Client: The target is the Lysozyme inhibitor LprI-like N-terminal domain-containing protein from Alphaproteobacteria.

Target sequence: MRYLISAIFATSVFLAASGLRAQENVDCGYPLNNNERTYCAEKALKDANATMEAAYETLKAKVVAMDDVLPEHLKGSPAALEEAQAAWLTFREKDCRAYSFPFKAGTRGNDLYRNCMIVMTMHRADDLAATLEDYGN

Starting minibinder: MSEKKLYFLLVGPGSSRSRYLPGFAGYIVAKTPEELLEELLRVAKRAKENGERQLAVVKNANDPEFDEVLKKARERGVEIDEVSR

The two are predicted to dock like this:
């Protein structure tokens, strides 16, 4: 019988993706910790932004069509809408930063900022959709 | 086919007095008022099981379908404090 020095070389790096599984079971209606709140808030903001962007593009198409049937001296609605949206995006960032700034040293600042961004974006999406309804679909 | 509207509710403990619900909010996103009501009732039940009897709710202010969802939830016994912005 011979003693073999087995160089157990294979450092098999089977790092389990167990952390990713925890994210898949998150209840965003009732998040339990900071990681879950962060995941859910970022997802909610992504969804709110997509909703606002869709409402904006639909309204923009409407005001372009309305402008197309006007005399030249009465045109300008698409440019006015673009300027309003750009100004609003700047305001959203600054307002939510100001709202959360006193708490930026801790996790509360992040939560206040994200929630501010979500709510403002939801309200903007609703305002843009309501404006489209006012114009007649 | 008209595009489906996404419904957002930001919910938290009923004792919260906040412009945008501080730090421990839940996020409900639904495609229909019926789905939104179902999620709100589920969250309210879970909150009640953890000793929270009142929800603070932030909603889209200009959507009467939100108001109808909240009315139906209250009819089912959910205590809701609407946080106005």
């Amino acid at each position: 019988m011979r003693y073999l020095i087995s160089a157990i070389f294979a450092t098999s790096v089977f790092l389990a993706a167990s952390g990713l599984r925890a994210q898949e079971n998150v209840d965003c209606g009732y998040p339990l910790n900071n990681n879950e709140r962060t995941y859910c808030a970022e997802k909610a903001l992504k969804d709110a932004n997509a909703t606002m962007e869709a409402a904006y593009e639909t309204l923009k198409a409407k005001v372009v069509a309305m402008d197309d049937v006007l005399p030249e001296h009465l045109k300008g609605s698409p440019a006015a809408l673009e300027e309003a949206q750009a100004a609003w995006l700047t305001f959203r960032e600054k307002d939510c930063r100001a709202y959360s700034f006193p708490f930026k040293a801790g996790t509360r600042g992040n939560d206040l900022y994200r929630n501010c961004m979500i709510v403002m974006t939801m309200h903007r999406a609703d305002d843009l959709a309501a404006t489209l309804e006012d114009y007649g679909n | 086919m008209s595009e489906k509207k996404l419904y957002f509710l930001l919910v938290g403990p009923g004792s919260s007095r906040s412009r945008y619900l501080p730090g421990f909010a839940g996020y409900i996103v639904a495609k229909t008022p019926e789905e939104l009501l179902e999620e709100l009732l589920r969250v309210a039940k879970r909150a009640k099981e953890n000793g929270e009897r009142q929800l603070a709710v932030v909603k889209n202010a200009n959507d009467p379908e939100f108001d109808e969802v909240l009315k139906k939830a209250r009819e089912r016994g959910v205590e809701i404090d609407e946080v106005s912005r």

Consultant: All structures and binding effects discussed here are computed predictions, not measurements.

Client: What does Y20W do in the binder's loop?

Consultant: It gives a predicted loss. Tyrosine lies against target Y99, N115, C116, V119 and M120, whereas tryptophan keeps only Y99, and binder R19 loses its salt bridge to target D95. The larger ring probably fits this site poorly.

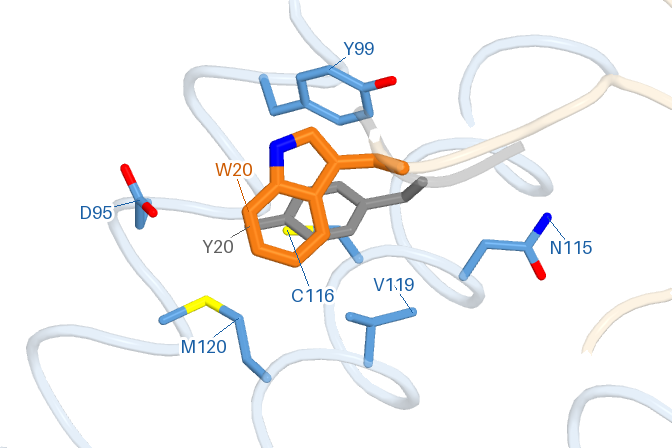
Y20W near target D95, Y99 and V119, with the old side chain gray, the new one orange and target residues blue. Dashes in these pictures mark polar contacts in a single prediction; the description keeps to bonds found in a majority of the models.

Client: What about L10K, in the first strand?

Consultant: Predicted binding is about level. Neither leucine nor lysine makes a lasting target contact, which may be why the charge is tolerated. The starting design remains the incumbent.

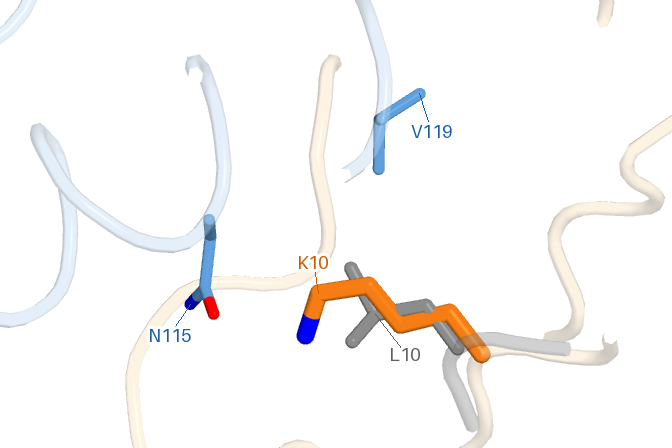
L10K with target N115 and V119.

Client: And loop substitution F24G together with N50R in the first helix?

Consultant: That mutant is a predicted loss. Position 24 still grazes target R37 and position 50 still rests on target Y30, but the binder shifts, and its Y20 loses a backbone hydrogen bond to target Y99. Neither substitution can be blamed alone.

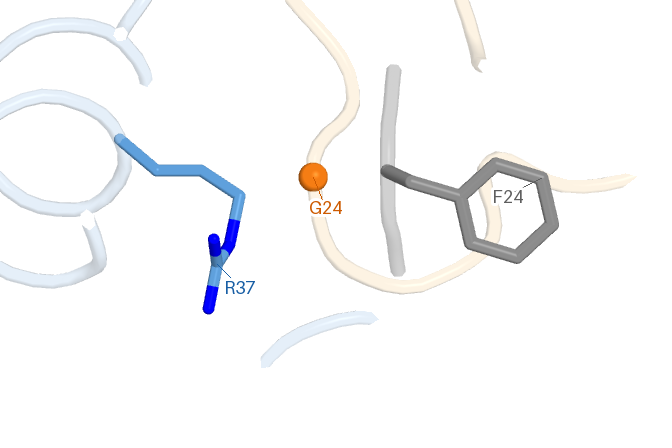
F24G beside target R37.

Client: How does F8R fare, in the first strand?

Consultant: It brings a predicted gain and becomes the incumbent. Phenylalanine has no stable partner, while arginine forms a salt bridge with target D47, and binder L10 now meets target I118. The benefit could come from pairing charges or simply from removing the aromatic ring.

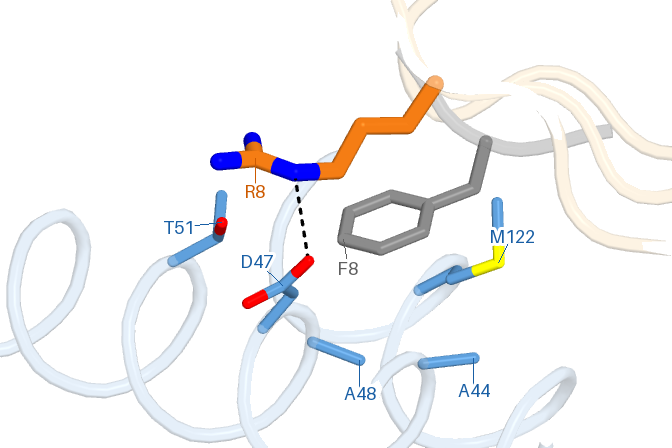
F8R with target A44, D47 and M122.

Client: What happens with A25I, in the second strand?

Consultant: The result is a predicted gain, so I25 joins R8 in the incumbent. Alanine only brushes target N115, whereas isoleucine reaches target Y30, and binder L21 settles against target V119. Extra hydrophobic contact plausibly helps.

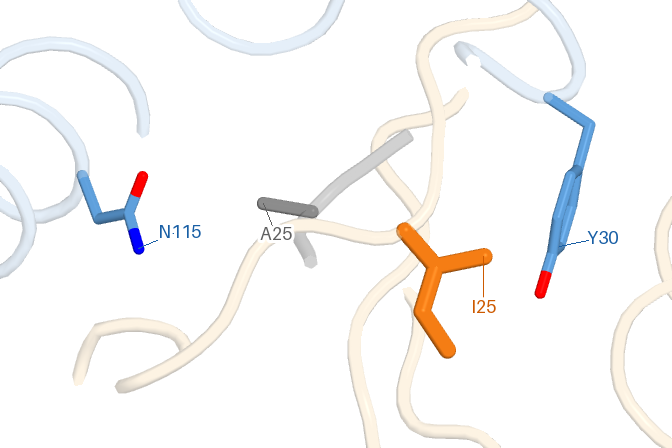
A25I with target Y30 and N115.

Client: Suppose position 8 changes again, with R8P?

Consultant: Predicted binding hardly moves, and R8 stays. Proline gives up the salt bridge to target D47 and binder I25 leaves target Y30, while the backbone of binder A61 gains a hydrogen bond to target D126. That salt bridge therefore seems dispensable.

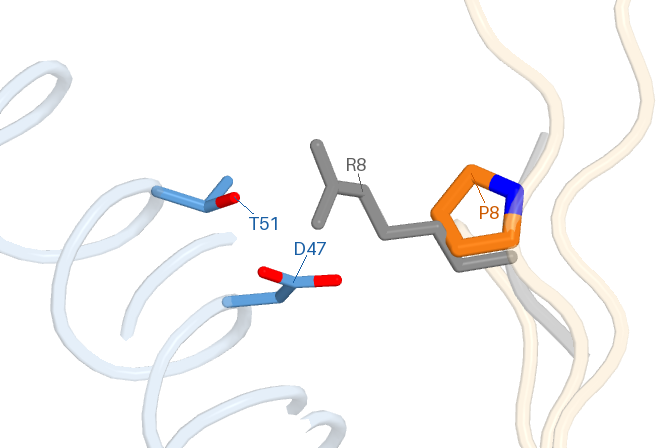
R8P near target D47 and T51.

Client: What of L21Q in the loop, with N50Y in the first helix?

Consultant: Together they cause a large predicted loss. Glutamine keeps the backbone hydrogen bond to target N115 but loses leucine's contact with target V119. Binder Y50 leans on target Y30, which binder I25 leaves. A polar side chain may suit that valine poorly, though the two effects are not separated.

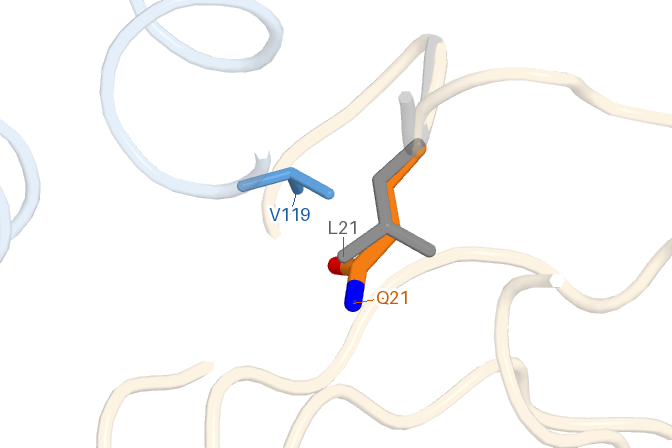
L21Q beside target V119.

Client: How about N62L, in a later loop?

Consultant: It is neutral in the predictions and is not kept. Asparagine skims target D126, and leucine hydrogen-bonds to it through the backbone, which needs no particular side chain.

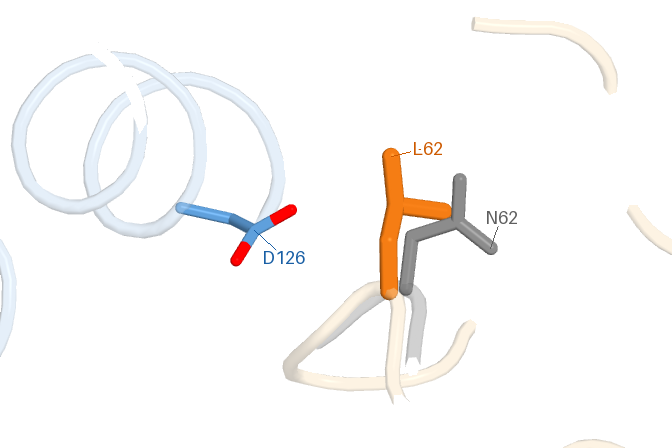
N62L beside target D126.

Client: And K59G in the third strand, with A61V in the following loop?

Consultant: There is no appreciable predicted change, so the incumbent stands. Position 59 stays at the fringe of target M122. The backbone of binder V61 bonds to target D126, while binder R19 and R85 lose salt bridges to target D95 and D126, respectively. These changes may offset each other.

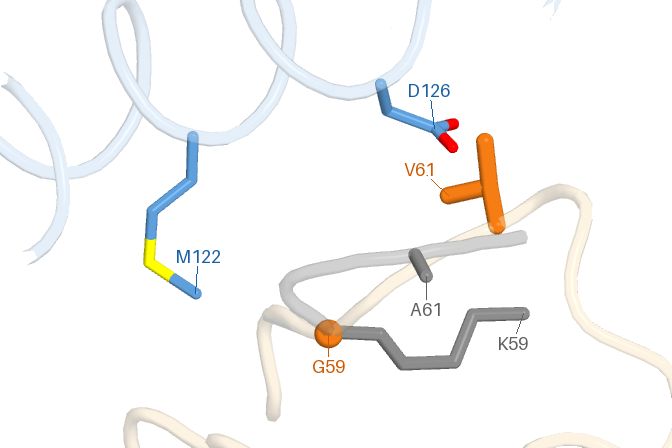
K59G and A61V with target M122 and D126, the old binder overlaid on the new pose.

Client: What does G26T do in the second strand?

Consultant: A large predicted loss follows. Glycine sits lightly against target C28, G29 and P31. Threonine adds a hydrogen bond to the target's C28 backbone, but binder L21, F24 and I25 come away from target V119, P31 and Y30, respectively. There is probably too little room for a branched side chain.

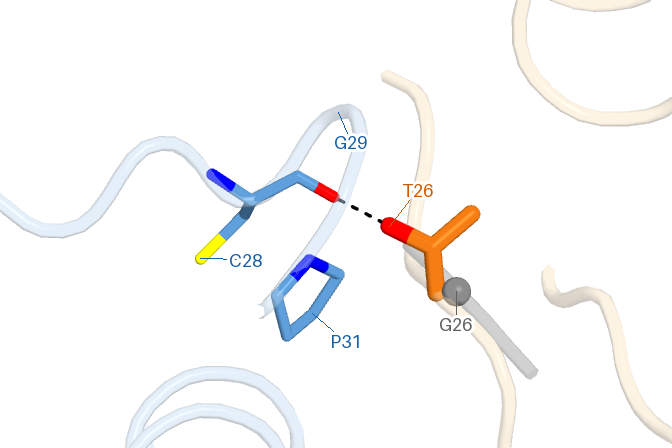
G26T with target C28, G29 and P31.

Client: And V43M, in the first helix?

Consultant: The prediction is essentially a tie, and valine stays. Both side chains cover target G29. Binder F24 and I25 lose contact with target P31 and Y30 at no evident cost.

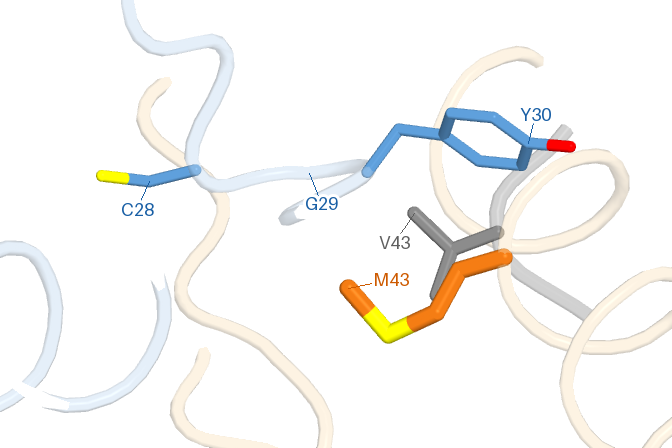
V43M near target C28, G29 and Y30.

Client: How does Y27R turn out, in the second strand?

Consultant: It comes out as a predicted loss. Arginine retains backbone pairing with target C28 and replaces tyrosine's hydrogen bond to target D47 with a salt bridge. However, it puts positive charge near target K43, which tyrosine lies against, and binder R8 loses its own bridge to D47. Crowded like charges may explain the cost.

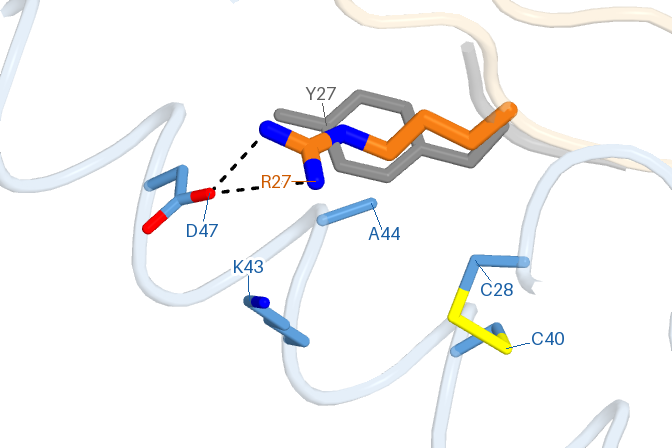
Y27R with target C28, K43, A44 and D47.

Client: What about L10I and V29I, in the first and second strands?

Consultant: This pair earns a predicted gain, and both enter the incumbent. Position 10 touches target I118 and M122 before and after, and position 29 remains marginal to target K43 and D47. The contacts do not explain the gain or show which substitution matters.

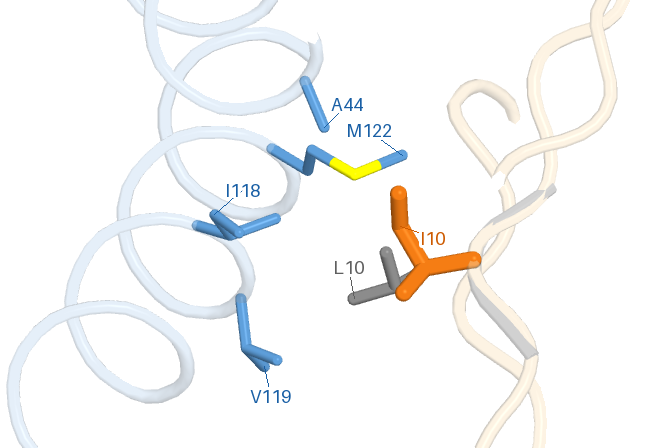
L10I with target I118, V119 and M122.

Client: What comes of F24P, in the loop?

Consultant: The predicted loss is large. In the incumbent, phenylalanine spans target R37, C40 and A41, but proline reaches only R37. Binder Y20 also loses its hydrogen bond to target D95, and binder L21 leaves target V119. Proline likely covers too little of the helix and may reshape the loop.

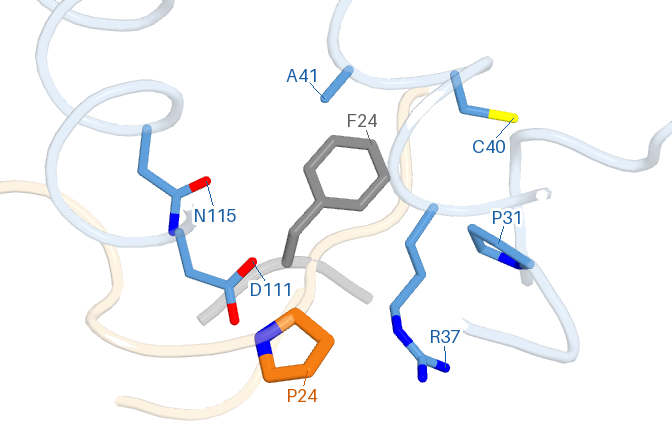
F24P with target R37, C40 and A41.

Client: And Y27Q in the second strand, plus A47M in the first helix?

Consultant: This mutant suffers a large predicted loss. Glutamine preserves the backbone pairing and the hydrogen bond to target D47, but not the ring's packing against target K43 and D47. Methionine adds contact with target Y30, while binder F24 leaves target C40 and A41. Losing the ring would fit Y27R too, although A47M may contribute.

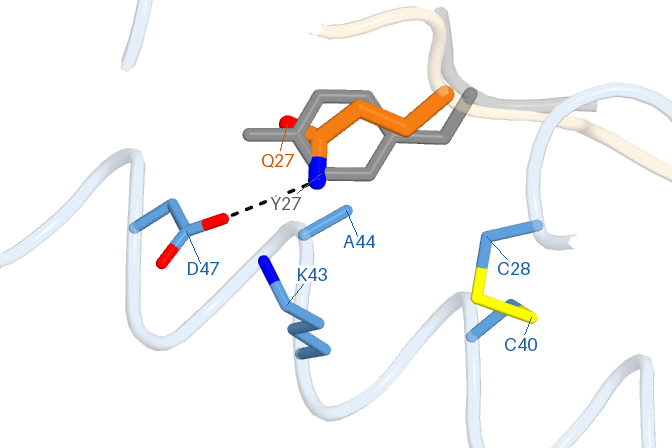
Y27Q with target K43, A44 and D47.

Client: What about R19K in the loop, with R85Y at the C-terminus?

Consultant: They produce a large predicted loss. Lysine maintains the salt bridge to target D95. Tyrosine still rests on target H123, but lacks arginine's hydrogen bond to that residue's backbone and its salt bridges to target D126 and D127. That points toward R85Y without isolating it.

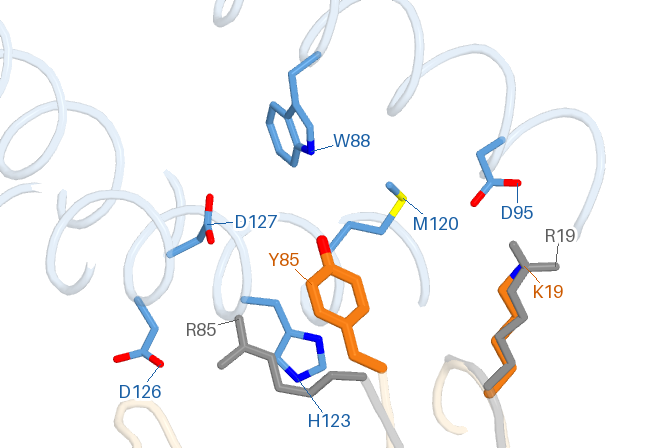
R19K and R85Y with target D95, H123, D126 and D127.

Client: How does V58I do, in the third strand?

Consultant: It registers a predicted loss. Valine nestles against target V119, M122 and H123, while isoleucine keeps only V119, which binder L21 no longer reaches. Even one extra carbon seems too much here.

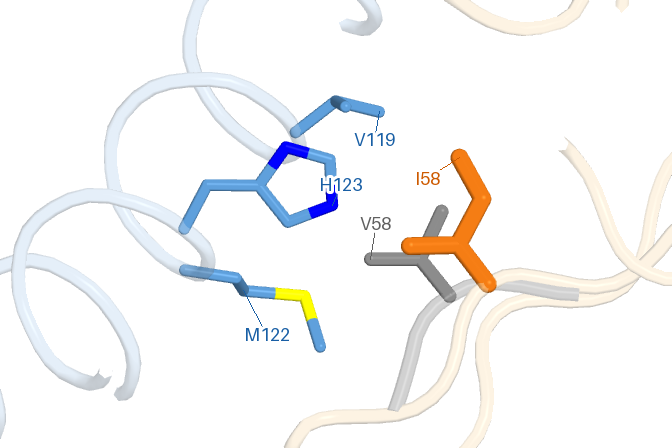
V58I with target V119, M122 and H123.

Client: Which design is best overall?

Consultant: The incumbent carrying F8R, L10I, A25I and V29I shows a large predicted gain over the start, with a confidently modelled interface.

Final sequence: MSEKKLYRLIVGPGSSRSRYLPGFIGYIIAKTPEELLEELLRVAKRAKENGERQLAVVKNANDPEFDEVLKKARERGVEIDEVSR

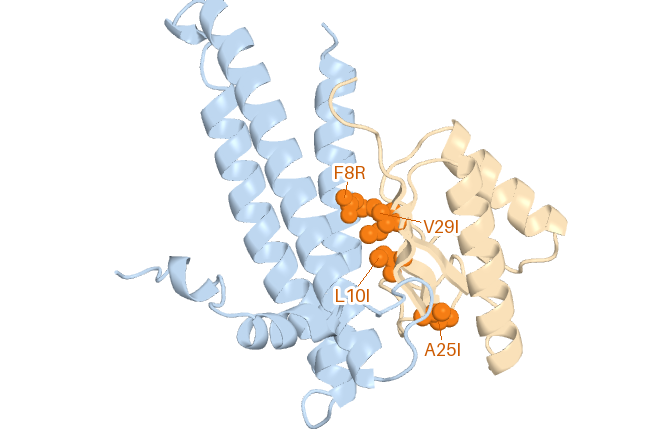
The final complex, with the target pale blue, the binder pale orange and side chains that differ from the start as orange spheres.

Client: So what does this target want from a binder?

Consultant: The predictions favor aromatic rings on the target's helices: binder Y20 against Y99, V119 and M120, binder F24 against R37, C40 and A41, and binder Y27 against K43, A44 and D47. The backbone of Y27 also pairs with target C28 and G29, with glycine preferred beside it at binder position 26.

They also favor closely fitted aliphatic side chains. Binder I10, L21 and V58 share the target patch of I118, V119 and M122, and binder I25 reaches target Y30. Around these, binder arginines meet target aspartates: R19 with D95, R42 and R46 with D27, R85 with D126 and D127, and the more replaceable R8 with D47.

Binder positions 43, 59, 61 and 62 tolerate the substitutions tried. The predictions argue against extra bulk at 20, 26 or 58, proline at 24 and positive charge at 27. Less certainly, since the evidence comes from paired substitutions, they disfavor glutamine at 21 or 27 and giving up arginine at 85.